# Side-chain replacements in a nanobody against UPF0434 protein DesfrDRAFT_3644

The starting design is a nanobody (VHH) modelled against UPF0434 protein DesfrDRAFT_3644 from Desulfovibrionales. Every structure and outcome here is a computer prediction, with no assay behind it.

Target sequence: MTINPDLLTILACPKCKGELTVLGEGEGLACKPCGVVYPVRDDIPIMLVEEAVPQAEWDAGKRSVKD

Starting binder: QVQLQESGGGLVAAGGSLRLSCAASGNTSSIDIEGWYRQAPGKERELVASIINGRMRIYADSVKGRFTISRDNAKNTVYLAMASLKPEDTAVYYCAAIVLPKGLTIGPGVDYKMYWGQGTQVTVSS

In silico complex, binder last:
């Protein structure tokens, strides 16, 4: 197969390997079980555990762990 | 009910460039993700590049820095600009469209409907 070459399989939470929800117009990818949002910069998702912003901080306006 | 038509393939020397086009028709407003895949003889079909929700862009590691995906919303057309082509890029290139019935949730196990074009051949000679 690899016919299961779909994008959905390779885009998973880097920590838990679960589903991600696209937030807003593509500002972030939220992982509900981990409680974090992976930011999207210059239209490229930053799929790194160390770059994930806790959901509560994201909701308060934070867009980067380095802010 | 989405139809996809690829164009722009052909023969090109190594180091050269090509631009593939994928025109979508039918129920195009339902499309959540567009992308380009490729399949070389005897190999599995693999993702090359994708646009999620018309904005977020994903590239396979093997093409980063050489290929660019873009979209013309007015024409419902997705492009793959290919530069610095190598013989290893030789494949049939397929345009794909994905509909996500439960909203923009991606990852393993997500329900989706996928539509494919018929493919266009790209051959890179050394």
């Amino acid at each position: 197969m690899t016919i299961n070459p779909d994008l959905l399989t390779i885009l998973a939470c880097p920590k838990c390997k679960g589903e991600l929800t696209v937030l807003g117009e593509g500002e972030g990818l939220a992982c509900k079980p981990c409680g974090v949002v992976y930011p999207v910069r210059d239209d490229i998702p930053i799929m790194l555990v160390e770059e994930a912003v806790p959901q509560a901080e994201w909701d308060a306006g934070k867009r980067s762990v380095k802010d | 009910q989405v139809q996809l038509q690829e164009s722009g393939g052909g023969l090109v020397a190594a180091g050269g460039s090509l631009r593939l086009s994928c025109a979508a028709s039918g129920n195009t407003s339902s499309i959540d993700i567009e992308g380009w895949y490729r399949q070389a003889p005897g190999k599995e079909r693999e993702l090359v590049a994708s646009i999620i929700n018309g904005r977020m862009r994903i590239y396979a590691d093997s093409v980063k820095g050489r290929f660019t995906i873009s979209r013309d919303n007015a024409k419902n057309t997705v492009y793959l600009a290919m530069a610095s082509l190598k013989p290893e890029d030789t494949a049939v290139y397929y345009c794909a469209a994905i509909v996500l019935p439960k909203g923009l949730t991606i990852g393993p196990g997500v329900d989706y409907k996928m539509y494919w074009g018929q493919g266009t051949q790209v051959t890179v000679s050394s």

Numbering is sequential along each chain and follows no antibody scheme. Replacements are always in the binder, and target residues are marked as such.

The binder sits mostly on target loops. In CDR3, L104 and I106 form backbone hydrogen bonds with target V22 and L20, while P108 and Y112 touch target A12 and L8. In CDR2, M56 and I58 cover a hydrophobic patch that includes target L11, L29 and P45, and R55 and R57 form salt bridges with target D43. Framework residues Y37 and L47 lie against target P5, L7 and I10.

Design 1. S50V replaces a CDR2 serine that has no steady target contact. The predicted direction for binding is upward, so S50V is carried forward. V50 makes no steady contact either, but binder L47 now reaches target L11, R55 packs against target D43, and the G109 backbone hydrogen-bonds to target D6. The effect is probably indirect, with valine supporting the neighbouring binder residues.

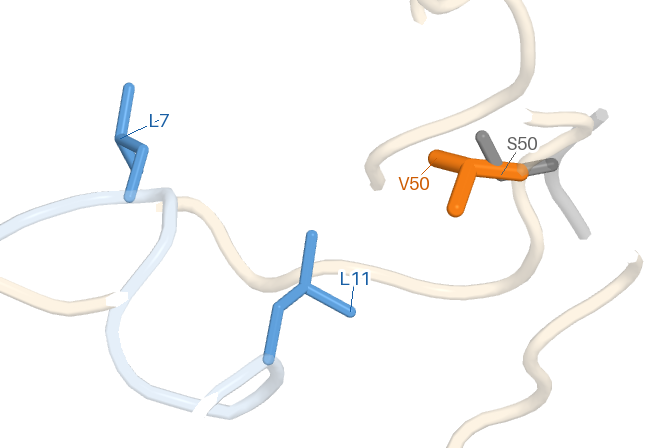
S50V with target L7 and L11, showing the old side chain in gray, the new one in orange and target residues in blue. Each close-up shows one of several predicted models, with close polar atoms joined by dashes; the text goes by what most predictions agree on, which may be fewer bonds.

Design 2. T105K/M114D changes CDR3 residues that rest on target E19 and L7, respectively. After these replacements, the binder is predicted to hold the target more tightly than the running best does, and both are kept. K105 forms a salt bridge with target E19, while D114 stays against target L7. Binder I106, G107 and P108 add contacts with target L29, L8 and G18. Charge pairing is a plausible reason, though this design cannot separate the replacements.

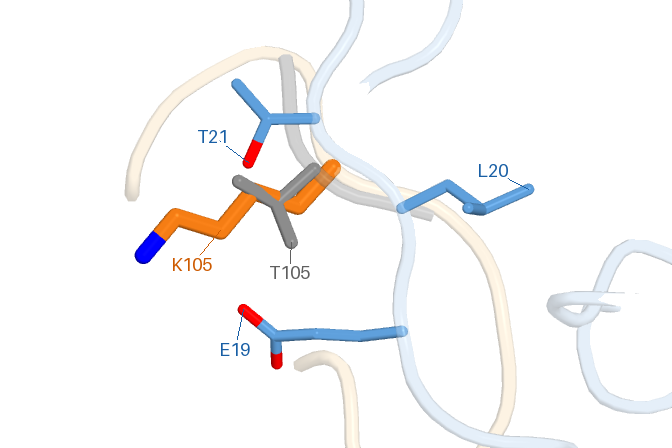
T105K with target E19, L20 and T21.

Design 3. R57S/I98V alters the CDR2 arginine that binds target D43 through both backbone and charge, and a CDR3 isoleucine touching target L7. Against the target, this form is predicted to perform far worse than the running best. No reliable pose emerges, so new contacts cannot be read. Serine gives up the charge and valine shortens a hydrophobic side chain, and either could matter.

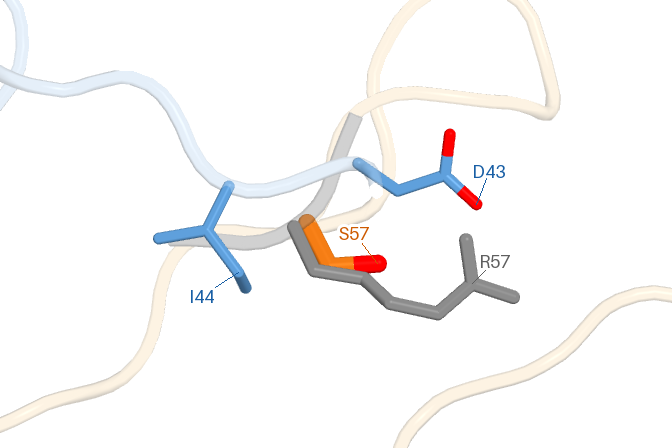
R57S with target D43 and I44.

Design 4. R57K/P108D changes the same arginine and the CDR3 proline lying against target T9, A12, K17 and G18. Predicted binding moves sharply downward, and the model cannot place the binder with confidence. Keeping a positive charge at 57 is not enough in this pair. Lysine may substitute poorly for arginine, or aspartate may unsettle a turn that proline holds rigid.

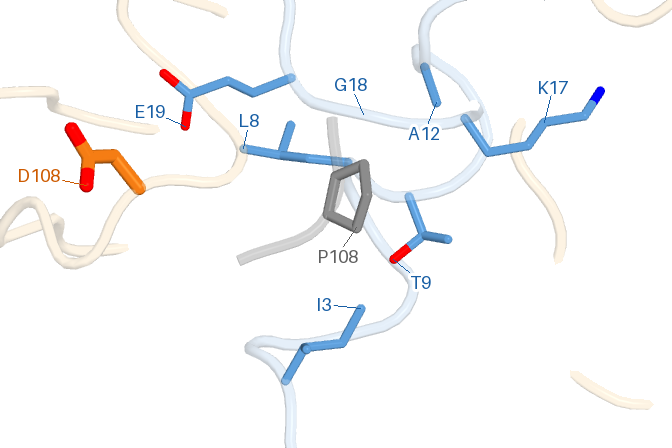
P108D laid onto the earlier design's pose, with target residues including T9, A12, K17 and G18.

Design 5. R55K/K113T replaces a CDR2 arginine bonded to target D43 and the target E25 backbone, plus a CDR3 lysine with no steady contact. The modelled binder now grips more tightly than the running best, and both replacements are carried forward. K55 simply packs on target D43, T113 stays clear of the target, and binder M56 leaves target V40. These contacts do not explain the gain, and neither replacement can take sole credit.

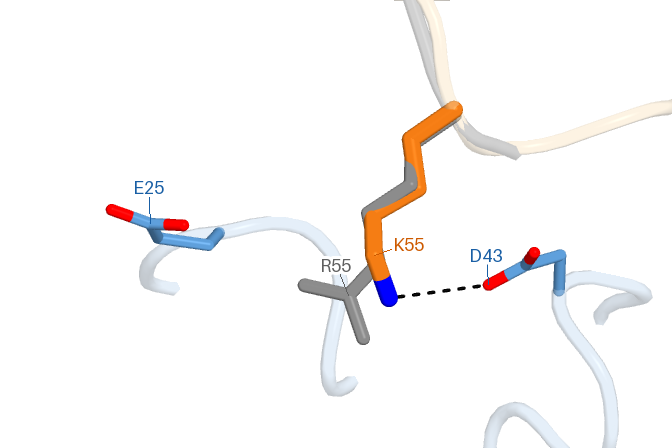
R55K with target E25 and D43.

Design 6. T28I/M56N changes a CDR1 threonine without steady contacts and the methionine covering target G26, L29 and P45. This form is expected to perform much worse than the running best. I28 makes no steady contact. N56 gains a hydrogen bond to the target G26 backbone, but it and binder I106 both lose target L29. A short polar amide probably covers this hydrophobic patch poorly, though the pair alone does not prove it.

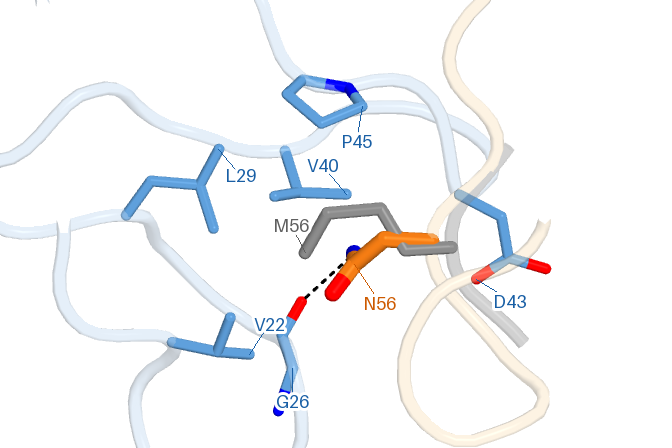
M56N with target residues including G26, L29 and P45.

Design 7. K105V replaces the lysine that packs on target E19 and forms a salt bridge with it. The computed trend in binding is downward. V105 still touches the glutamate but cannot pair with its charge. This single replacement supports the idea that the lysine contributes to the gain in design 2.

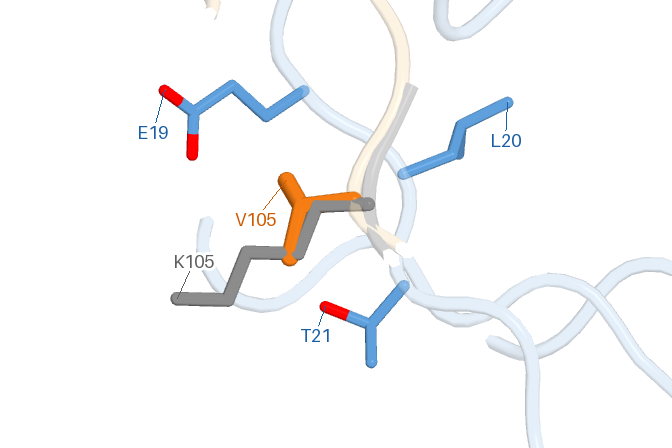
K105V with target E19, L20 and T21.

Design 8. V110K changes a CDR3 valine resting on target L8 and E19. With lysine here, the predicted hold is far looser than that of the running best. K110 forms a salt bridge with target E19 but leaves target L8. Binder G107 also loses its backbone bond to that leucine, and I98 and I106 lose target L7 and L29. The added charge pair apparently cannot repay the disturbed hydrophobic packing.

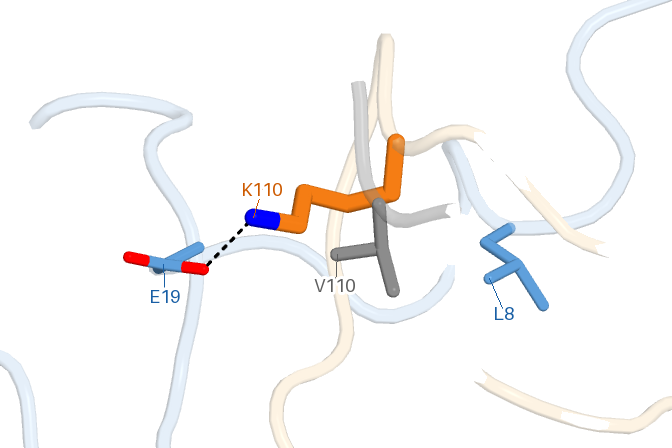
V110K with target L8 and E19.

Design 9. I106T/G107I alters the middle of the CDR3 contact. I106 packs on target L11, L20 and L29 and bonds to the L20 backbone, while G107 bonds to the backbone of target L8 and L11. In prediction, this form falls far below the running best, with no trustworthy pose. Threonine brings a hydroxyl to a leucine cluster and isoleucine adds bulk where the backbones meet, so either could be responsible.

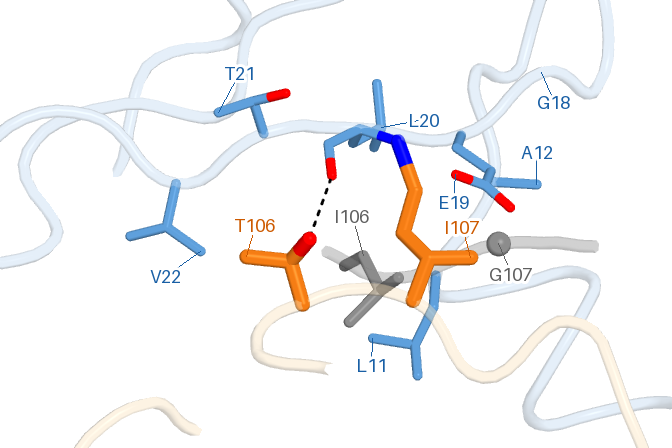
I106T/G107I with target residues including L11, A12, L20 and V22.

Design 10. G107S changes only the glycine bonded to the backbone of target L8 and L11. Predicted binding drops steeply, and the binder's placement is again uncertain. Even a small side chain is poorly tolerated, which suggests that the loop needs glycine's close approach or its unusual backbone angles. The same constraint could account for design 9.

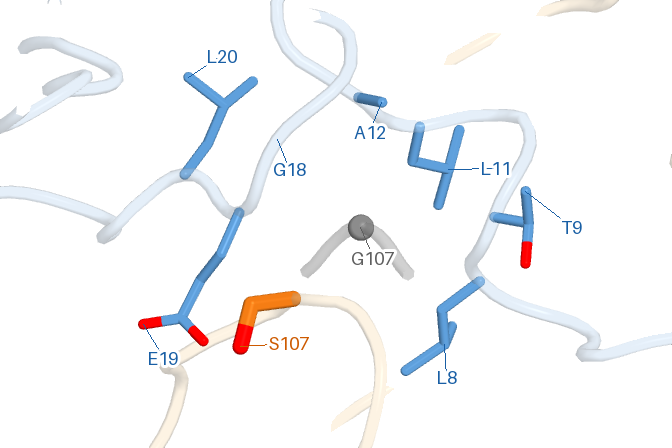
G107S laid onto the earlier design's pose, with target residues including L8, T9, L11 and A12.

Design 11. L104W replaces the CDR3 leucine that packs on target V22 and bonds to its backbone. Afterwards, the binder is expected to hold on much more loosely than the running best does. W104 keeps both interactions, but binder G107 loses its bond to target L11, P108 leaves target K17, and D114 leaves target L7. The large ring may shift the loop, with the cost appearing farther along it.

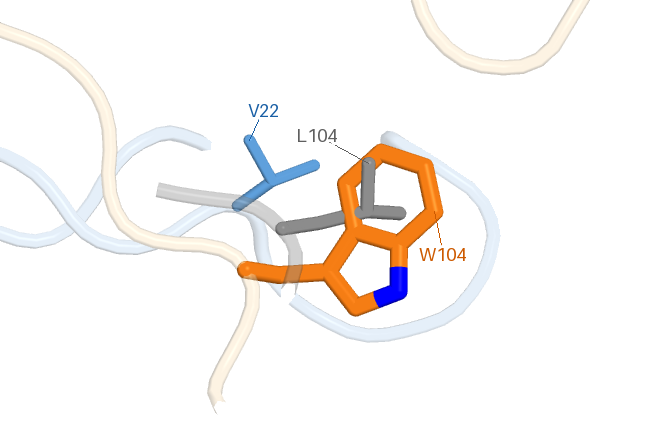
L104W with target V22.

Design 12. I58Y/L104T changes the same leucine and the CDR2 isoleucine touching target L11 and P45. Against the target, the modelled performance is far worse than that of the running best. Y58 trades target P45 for I10, and T104 keeps the backbone bond to target V22 but loses the packing. Binder G107 no longer bonds to target L8 or L11. Both positions may prefer a medium aliphatic side chain, but their effects are not separated.

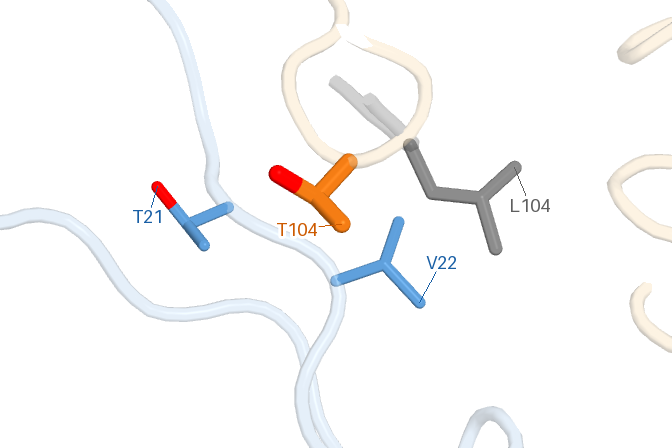
L104T with target T21 and V22.

Design 13. T28I alone replaces the CDR1 threonine that has no steady target contact. Predicted binding shows essentially no change, and the running best stands. I28 remains away from the target, although binder I98 slips off target L7. This points to M56N as the likely source of the loss in design 6.

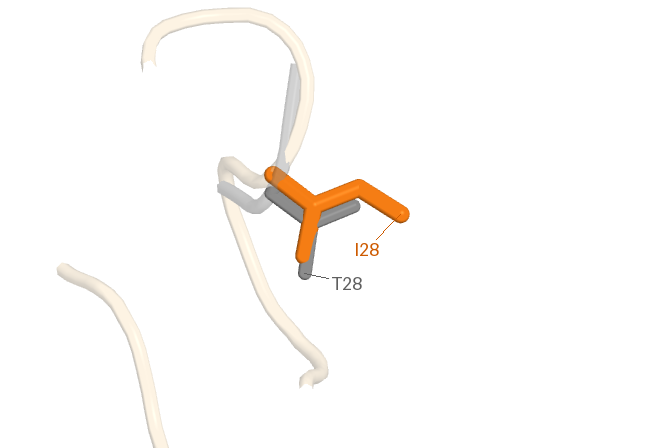
T28I, with no target residue near enough to be drawn.

Design 14. I33F/K55R changes a CDR1 isoleucine that only grazes target L8 and the lysine resting on target D43. The predicted grip is far weaker than that of the running best. F33 packs on target L8 and L11, and R55 regains its bonds to target D43 and the target E25 backbone. The richer contacts do not explain the loss. The ring may crowd the interface, but arginine's share is unknown.

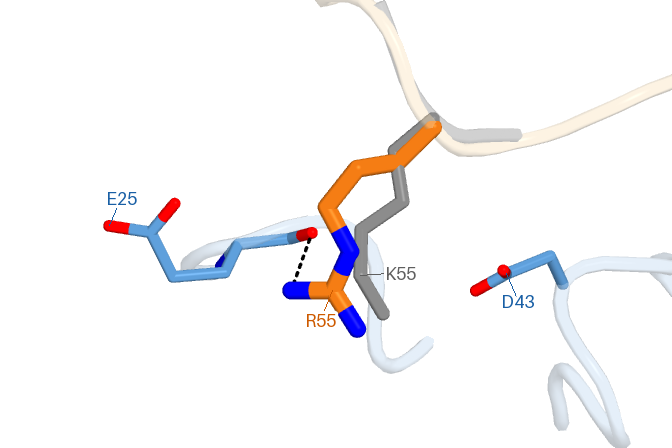
K55R with target E25 and D43.

Design 15. L100M/P108K replaces a CDR3 leucine in marginal contact with target L8 and the proline against target T9, K17 and G18. This form is computed to fare much worse than the running best. M100 remains marginal, while K108 exchanges the proline's partners for target D6, and binder G107 loses its bonds to target L8 and L11. A disrupted proline turn would fit both this design and design 4, though neither isolates it.

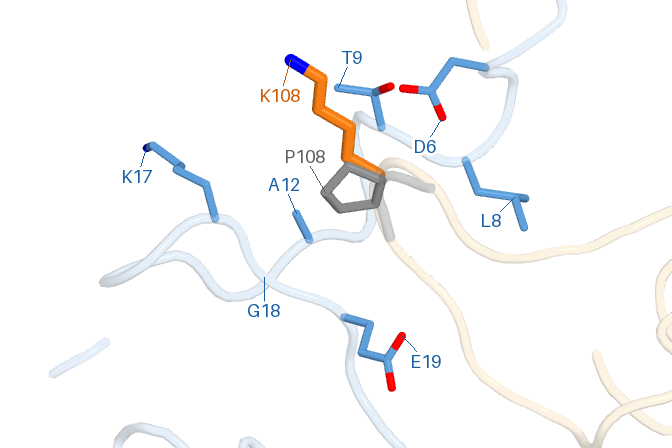
P108K with target residues including D6, T9, K17 and G18.

Design 16. M56Q/V110Q alters the methionine on target G26, L29 and P45 and the valine on target L8 and E19. Expected binding goes strongly downward, and no dependable pose is found. Both replacements put a polar amide where a nonpolar side chain meets a target leucine. That is consistent with designs 6 and 8, without showing which position matters more.

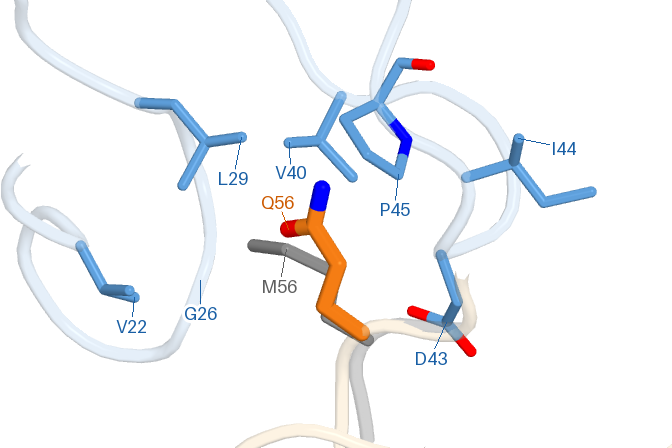
M56Q laid onto the earlier design's pose, with target residues including G26, L29 and P45.

Design 17. I106V shortens the isoleucine that packs on target L11, L20 and L29. After I106V, the binder is predicted to hold on more loosely than the running best does. V106 keeps target L11 and the backbone bond to target L20, but no longer packs on L20 or L29. Binder G107 also loses its bond to target L11. Valine seems too short to fill the leucine cluster.

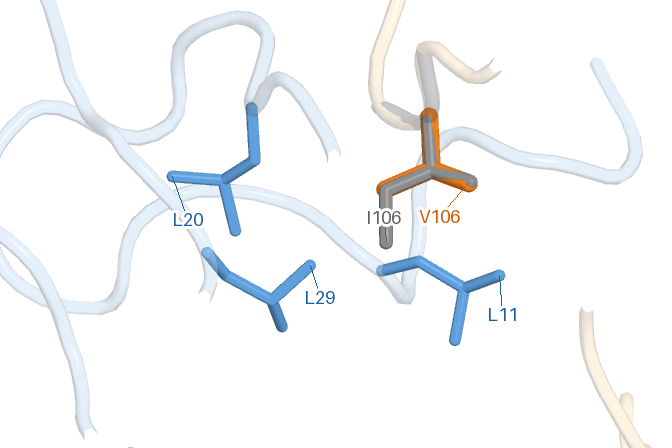
I106V with target L11, L20 and L29.

The best design overall is design 5, which carries S50V/R55K/T105K/K113T/M114D. It is predicted to bind far better than the start, with a moderately confident interface.

Final binder: QVQLQESGGGLVAAGGSLRLSCAASGNTSSIDIEGWYRQAPGKERELVAVIINGKMRIYADSVKGRFTISRDNAKNTVYLAMASLKPEDTAVYYCAAIVLPKGLKIGPGVDYTDYWGQGTQVTVSS

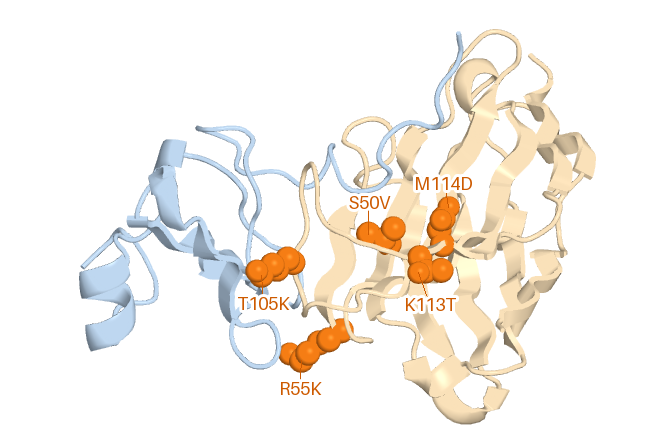
The final complex, with the target in pale blue, the binder in pale orange and side chains that differ from the start as orange spheres.

For this target, the predictions favor a CDR3 that lies close against the target backbone. Single replacements support leucine over tryptophan at binder 104 beside target V22, lysine at 105 facing target E19, and isoleucine at 106 among target L11, L20 and L29. They also support glycine at 107 and valine over lysine at 110 beside target L8. Valine at 50 appears to help without a steady contact of its own.

On less direct evidence, the predictions favor binder P108 for the turn, nonpolar M56 and I58 over the patch around target P45, and K55 and R57 beside target D43, where R57 retains its backbone bond in the final model. Binder Y37, I98, Y112, D114 and W116 gather around target L7. The changes to avoid are a side chain at 107, extra bulk at 104, a shorter residue at 106, and polar groups on the hydrophobic patches, even when they add a hydrogen bond or salt bridge.